The target is E3 ubiquitin-protein ligase MYLIP-A-like, from Clupeocephala, possibly a single domain of it.

Target sequence: MLCHITRPDSVVMEVDVDQKANGEDCLHKVCRKLGIIEVDYFGLQFCGSKGESLWLNLRNRISQQMDNLAPCRLKLRVKFFVEPHLTLQEQTRGKFDLPYANSVW

Starting binder: SEEKERVVEEIVEAAREAGLSDLVPMIYESFRRIRDVEELREMLEFVRRNAGDKRKIRLMIKAMYILAKALSQ

Here is the predicted structure of the unmutated complex.
Amino acid sequence: MLCHITRPDSVVMEVDVDQKANGEDCLHKVCRKLGIIEVDYFGLQFCGSKGESLWLNLRNRISQQMDNLAPCRLKLRVKFFVEPHLTLQEQTRGKFDLPYANSVW
Amino acid sequence: SEEKERVVEEIVEAAREAGLSDLVPMIYESFRRIRDVEELREMLEFVRRNAGDKRKIRLMIKAMYILAKALSQ
């Protein structure tokens, strides 16, 4: 099953997932391609049948949440409602490249 | 866009008012690549709603920065 993932910079990336994949299978593939370890801060959104933006449920099959699967169209976004993980700076390689990071986080 | 720039400046101002001026360069770097103005407004509302919780704001801005850096690779 082919997914078209729109990034926050409007670039579209493609991932291929199993027909029975759940939402987290797709999210993990996207994050792996981008080198993002901190998957808990990100999610995927799709457009509902009435044009509304909906968060893809990560525990459920993608095919049971979306009407259009050819291709499956999703947006990668930050989940502003998630409680931040305390060890974020220690779980990501990107932290070593942050010029403004310090121990005061 | 002009609208994007206005919202980014409001985020910066809100961060300074929350005592997080050290994050201002990271905010500019993160939002240079974001094209969706509504996502910027969601970040602004998050910073305003959580102004008393510097740790929460700091970690979420870092999550946005991680994403922005990943997009540049």
């Amino acid at each position: 099953m082919l997914c078209h993932i729109t990034r926050p910079d409007s670039v579209v990336m493609e991932v291929d997932v199993d027909q029975k994949a759940n939402g987290e299978d797709c999210l993990h593939k996207v994050c792996r391609k981008l080198g993002i370890i901190e998957v808990d801060y990100f999610g995927l959104q799709f457009c509902g049948s009435k044009g509304e933006s909906l968060w893809l449920n990560l525990r459920n099959r993608i095919s049971q949440q979306m009407d259009n699967l050819a291709p499956c169209r999703l947006k990668l976004r930050v989940k502003f409602f998630v409680e931040p993980h305390l060890t974020l700076q220690e779980q990501t390689r990107g932290k070593f490249d942050l010029p403004y990071a310090n121990s005061v986080w | 866009s002009e609208e994007k720039e206005r919202v980014v400046e409001e985020i910066v101002e809100a961060a300074r008012e929350a005592g997080l001026s050290d994050l201002v360069p990271m905010i500019y770097e993160s939002f240079r690549r974001i094209r969706d103005v509504e996502e910027l407004r969601e970040m602004l509302e998050f910073v305003r709603r959580n102004a008393g919780d510097k740790r929460k704001i700091r970690l979420m801005i870092k999550a946005m920065y991680i994403l922005a850096k990943a997009l540049s690779q």

Nothing here has been tested experimentally; structures and outcomes alike are model-based predictions.

The first mutant carries K56R and I66R. In the starting binder, our initial baseline, K56 forms a salt bridge with the target's E83, and I66 rests against its E38. Calculations indicate that the pair disfavors binding, so it is dropped. R66 gains a salt bridge to E38, but R56 only grazes E83 and the binder moves. The new charge pair apparently does not repay what is disturbed.

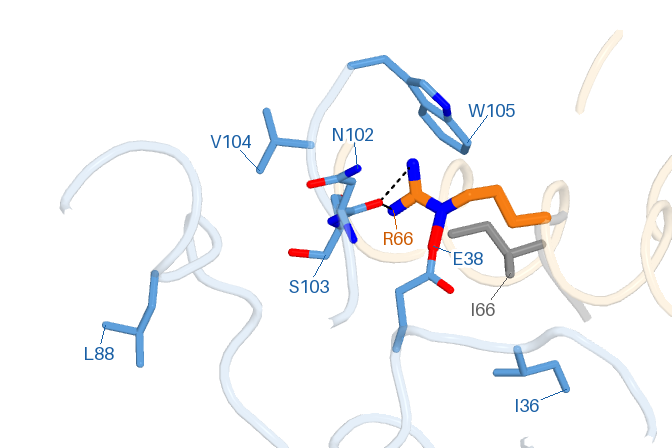
I66R near the target's I36, E38 and W105, with the old side chain gray, the new one orange and target residues blue. Only one of the repeated predictions is pictured each time, with dashes for its possible hydrogen bonds; the text counts only contacts that most of the models share.

Next come L67K and L71I. L67 lies against the target's P8 and F42, while L71 touches its R7 and D9 and makes a backbone hydrogen bond to R7. Predicted binding deteriorates sharply, and the baseline stays. No reliable placement emerges. Burying a lysine's charge beside proline and phenylalanine is a plausible cause, though the mutations are not separated.

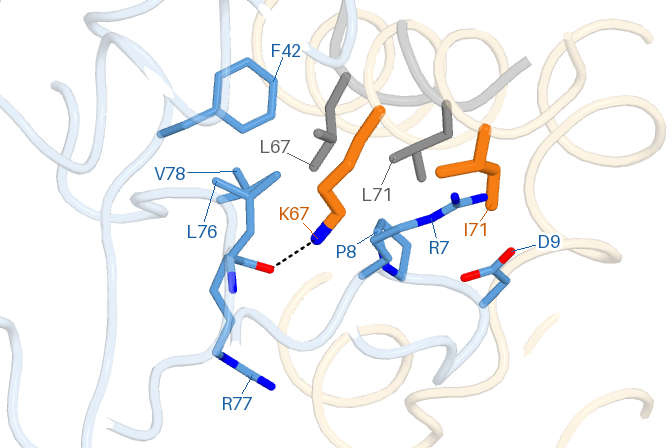
L67K and L71I among the target's R7, P8, D9 and F42.

R49L and K69R alter binder residues that have no lasting contact with the target. They make for a better predicted binder, which becomes the baseline. Neither new side chain engages the target steadily, so contacts do not explain the gain.

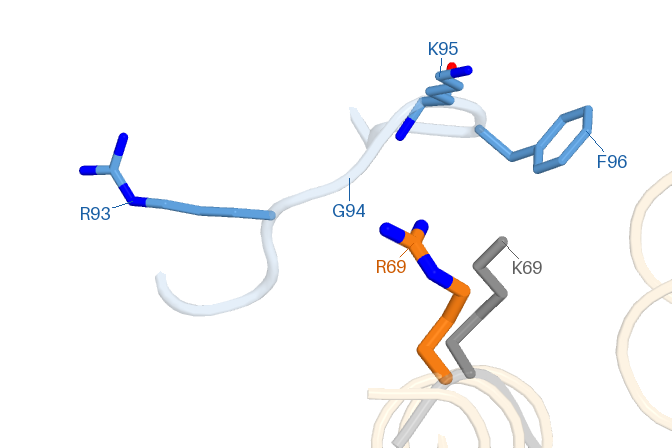
K69R with the target's R93, G94, K95 and F96.

The following mutant combines M60E, R69K and L71W. M60 lies on the target's Y41 and F80, R69 has no steady partner, and L71 meets target residues R7 to D9. The mutant is predicted to bind far less strongly and is discarded. It has no dependable docking position. A carboxylate against aromatic rings or an oversized tryptophan could each be responsible, while R69K simply restores the starting residue.

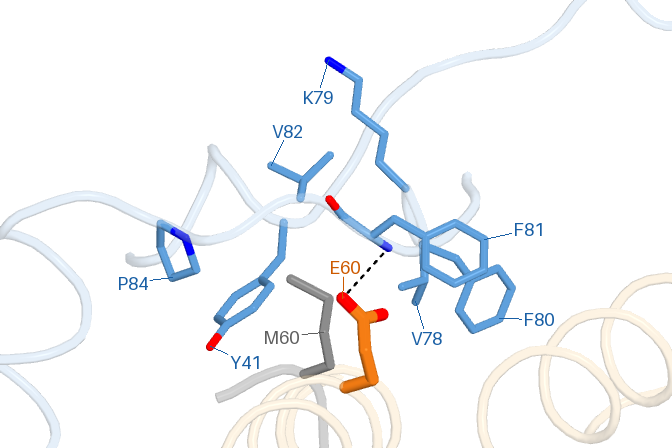
M60E beside the target's Y41, V78 and F80.

I66L and Q73E change a contact with the target's E38 and F42, and the binder's unengaged last residue, respectively. The computed consequence is a large loss, and neither is kept. L66 reaches E38 but not F42, and the binder's E39 and L71 lose their packing with the target's R7-side P8 and with R77, the former from L71 and the latter from E39. Isoleucine's branching may fit better here, although the added charge at 73 could also matter.

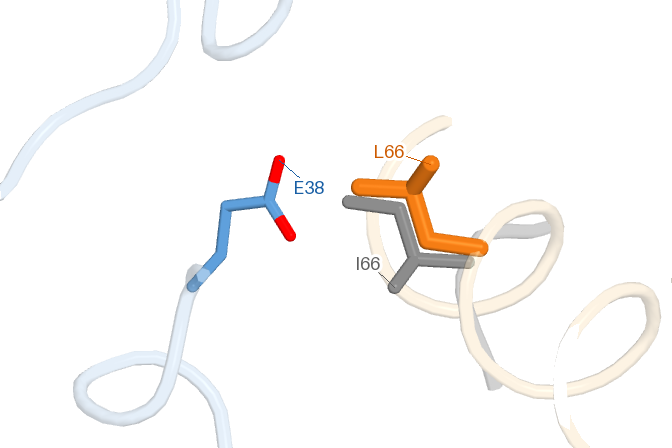
I66L beside the target's E38, with the earlier binder overlaid on the new pose.

Now consider Y28R with L59E. Y28 has no steady target contact, and L59 leans on the target's P84 and W105. Predicted affinity is about level, so the baseline is retained. R28 stays unengaged, while E59 touches the target's Y41 and hydrogen-bonds to it, perhaps offsetting the lost hydrophobic contact.

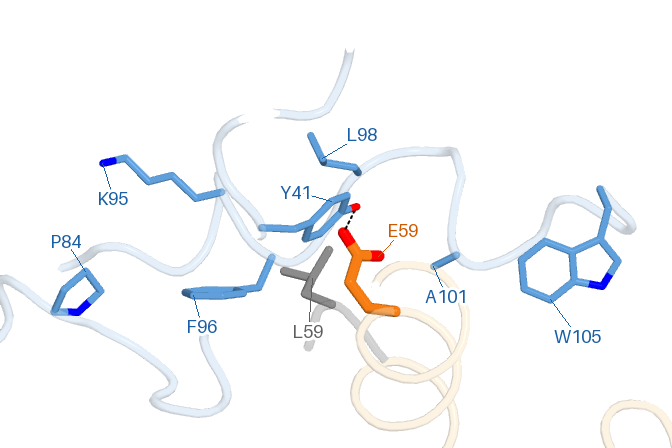
L59E near the target's Y41, P84 and W105.

L67D and L71F revisit the leucines facing the target's P8 and F42 and its R7 to D9 stretch. Calculations indicate that they strongly disfavor complex formation, and both are dropped. Again the binder cannot be placed with confidence. Charge of either sign at 67 has now accompanied a large loss, suggesting a need for a nonpolar residue, though the ring at 71 may contribute.

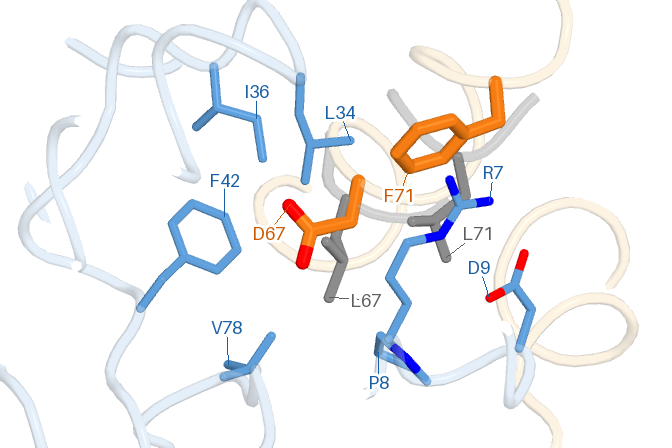
L67D and L71F, overlaid on the earlier pose, near the target's R7, P8 and F42.

In the F46D and R58K mutant, the original F46 meets the target's F80, and R58 just brushes its V104 and W105. Predicted binding falls steeply, leaving the baseline in place. D46 still touches F80, but the binder repositions, its E42 leaves F80, and K58 has no steady partner. A small charged group is probably a poor substitute for a ring against phenylalanine.

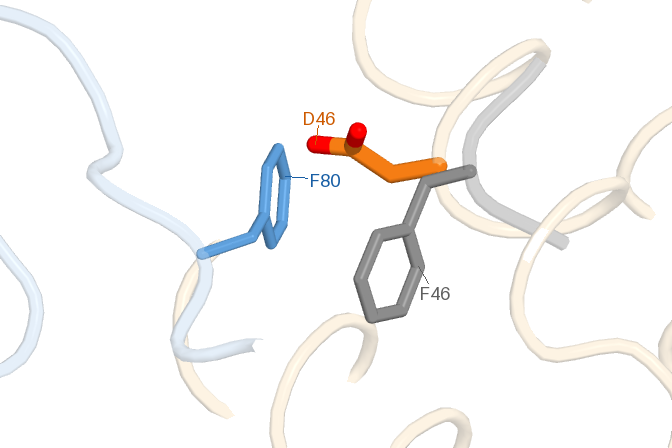
F46D beside the target's F80.

M43R is then paired with L59E. M43 contacts the target's F80, and L59 its P84 and W105. The pair makes for an essentially unchanged predicted binder and is not adopted. In a shifted complex, R43 keeps F80 and hydrogen-bonds to the target's V78 backbone, but approaches the like charge of its R77. These effects may cancel. E59 only skims the target's Y41 and F80, so leucine seems dispensable there.

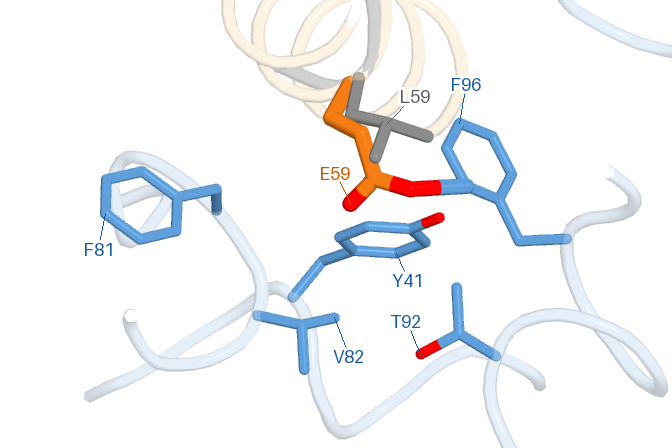
L59E near the target's Y41, F81 and V82, with the earlier binder overlaid on the new pose.

The next mutations are R35A and L71I. R35 touches the target's D9 and makes a backbone-to-backbone hydrogen bond with its P8, while L71 lies along R7 to D9. This mutant is predicted to bind more strongly and becomes the baseline. A35 keeps both interactions, so they do not require arginine. I71 retains the R7 hydrogen bond and trades P8 for the target's L34, and the binder's E39 gains a salt bridge to the target's K75. Either mutation could supply the gain, but L71I's presence here points to L67K as the earlier liability.

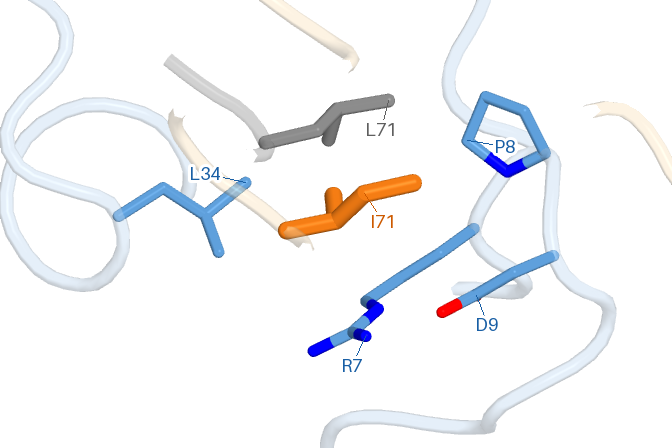
L71I among the target's R7, P8, D9 and L34.

L59N and I71Y follow. In this baseline, L59 touches the target's Y41 and F81, and I71 its R7, D9 and L34. The computed result is a large loss, so neither is carried forward. N59 makes only glancing contact, and Y71 loses L34 and the R7 hydrogen bond. As the binder moves, its A35 and D36 disengage from the target's P8, D9 and K75. Every aromatic tried at 71 has accompanied a large loss, which suggests limited room.

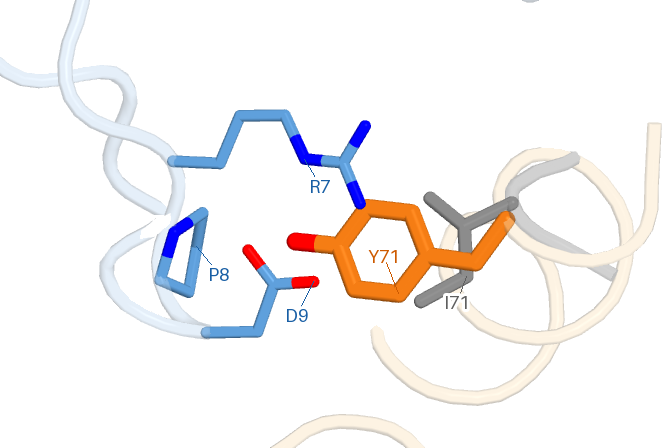
I71Y by the target's R7, P8 and D9, with the earlier binder overlaid on the new pose.

E39F comes with R69N. E39 forms a salt bridge with the target's K75 and lies against its R77, whereas R69 has no regular partner. Predicted affinity drops greatly, and the baseline stands. F39 spreads over the target's R77, V78 and F80, the binder shifts, and its D36 pairs with R77. N69 stays unengaged. Extra nonpolar contact seems not to replace an acid beside these basic residues.

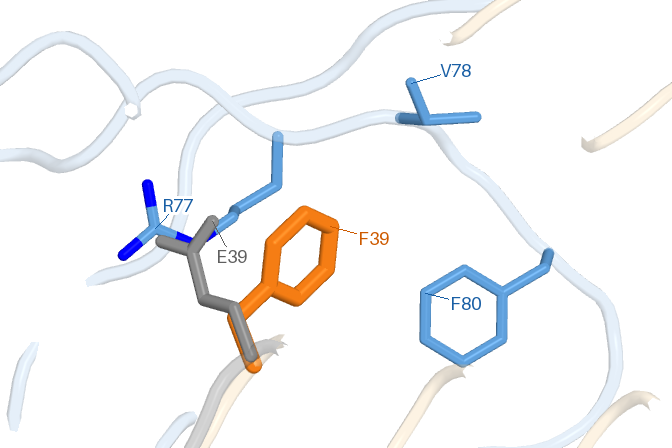
E39F by the target's R77, V78 and F80, with the earlier binder overlaid on the new pose.

Another mutant combines D36T, M43K and F46L. D36 pairs with the target's K75, while M43 and F46 share its F80. Calculations indicate that binding is heavily disfavored, and the set is dropped. L46 touches the target's F80 and W105, but T36 loses its salt bridge and K43 leaves F80 while sitting near the target's positive R77. The displaced binder also loses the A35 hydrogen bond and the E39 salt bridge. Poorer charge matching is a likely contributor.

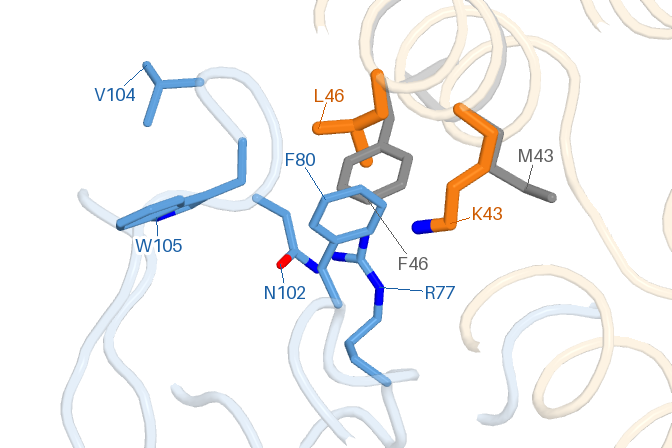
F46L and M43K near the target's R77, F80 and W105, with the earlier binder overlaid on the new pose.

R58K and Y65W replace residues with no steady hold on the target. Predicted binding holds roughly steady, and the baseline is unchanged. K58 only grazes the target's W105, and W65 finds no lasting partner. This tolerance of R58K suggests that F46D drove the loss when those two appeared together.

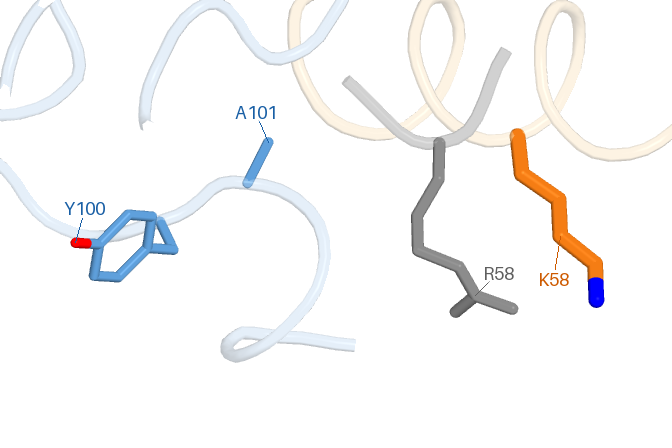
R58K with the target's Y100 and A101.

Next are I11T, R33K and M64Q. I11 has no steady target contact, R33 brushes the target's P8 and D9, and M64 rests on its V78. Together they make for a better predicted binder, the new baseline. The contacts at these positions are essentially the same, with Q64 still against V78, so they neither explain the gain nor single out a mutation.

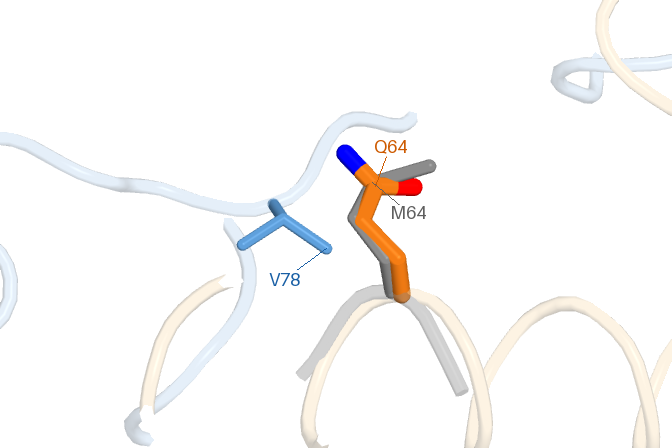
M64Q beside the target's V78.

I34Y, E39F and L67F are then combined. I34 skims the target's P8, E39 forms a salt bridge with its R77, and L67 nestles against its P8, F42 and L76. The mutant is predicted to bind far less strongly and is set aside. Y34 settles on P8, F39 meets R77 and F80, and F67 adds the target's R7 and D9. However, the binder moves, and its D36, E39 and E42 salt bridges are lost. The added bulk may push it out of register.

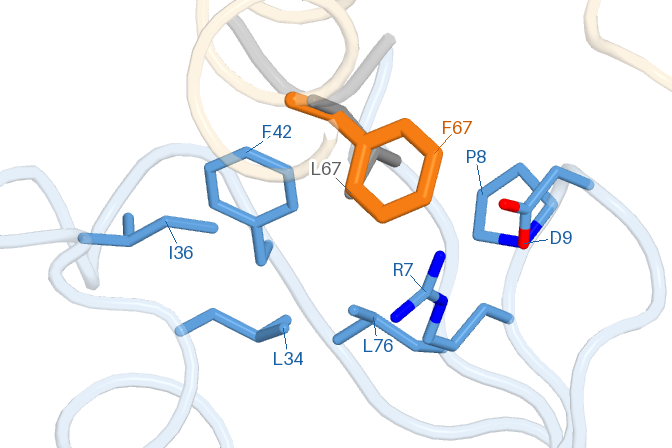
L67F among the target's R7, P8, D9, F42 and L76.

A63Q is paired with L67F. A63 sits against the target's Y41 and V78, and L67 against its P8, F42 and L76. The computed consequence is a large loss, and the baseline remains. Q63 keeps the same partners and F67 exchanges L76 for the target's R7. The binder shifts, and its I71 loses the R7 hydrogen bond and the contact with the target's L34. Both mutations enlarge side chains, so crowding is a reasonable inference.

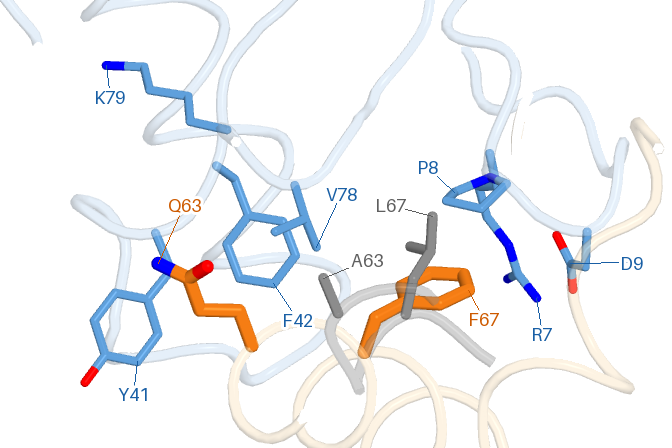
L67F and A63Q near the target's P8, Y41, F42 and V78.

The best design overall carries I11T, R33K, R35A, R49L, M64Q, K69R and L71I. It is predicted to bind far better than the start, with a confidently modelled interface.

Final binder: SEEKERVVEETVEAAREAGLSDLVPMIYESFRKIADVEELREMLEFVRLNAGDKRKIRLMIKAQYILARAISQ

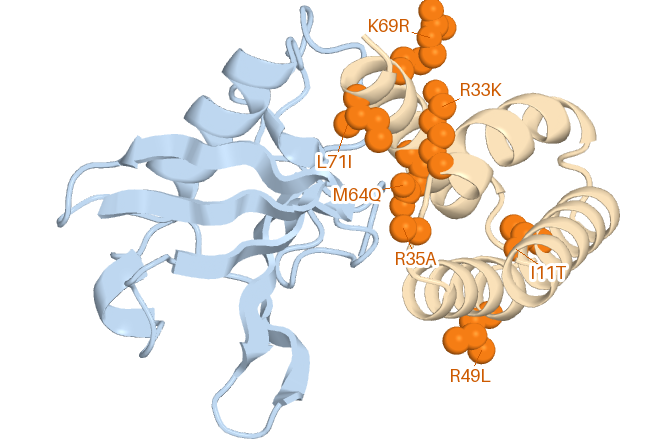
The final complex, with the target pale blue, the binder pale orange and side chains that differ from the start as orange spheres.

The predictions favor modest nonpolar side chains along the binder's fourth helix: A63 against the target's Y41 and V78, I66 against E38, Y41 and F42, L67 against P8, F42 and L76, A70 against I36, and I71 against R7, D9 and L34. They favor covering the target's F80 with the binder's M43, F46 and M60, and facing its K75 and R77 with the acidic D36, E39 and E42. Backbone hydrogen bonds from binder positions 35 and 71 hold the target's P8 and R7, and alanine suffices at 35. Binder positions 58, 59, 64 and 65 appear more forgiving.

The predictions disfavor charge at binder position 67, acids at 46 or 60, aromatics at 67 or 71, extra bulk at 63, and removing the acids at 36 or 39. Because every mutant changes several residues, these preferences remain inferences, firmest where the pattern recurs.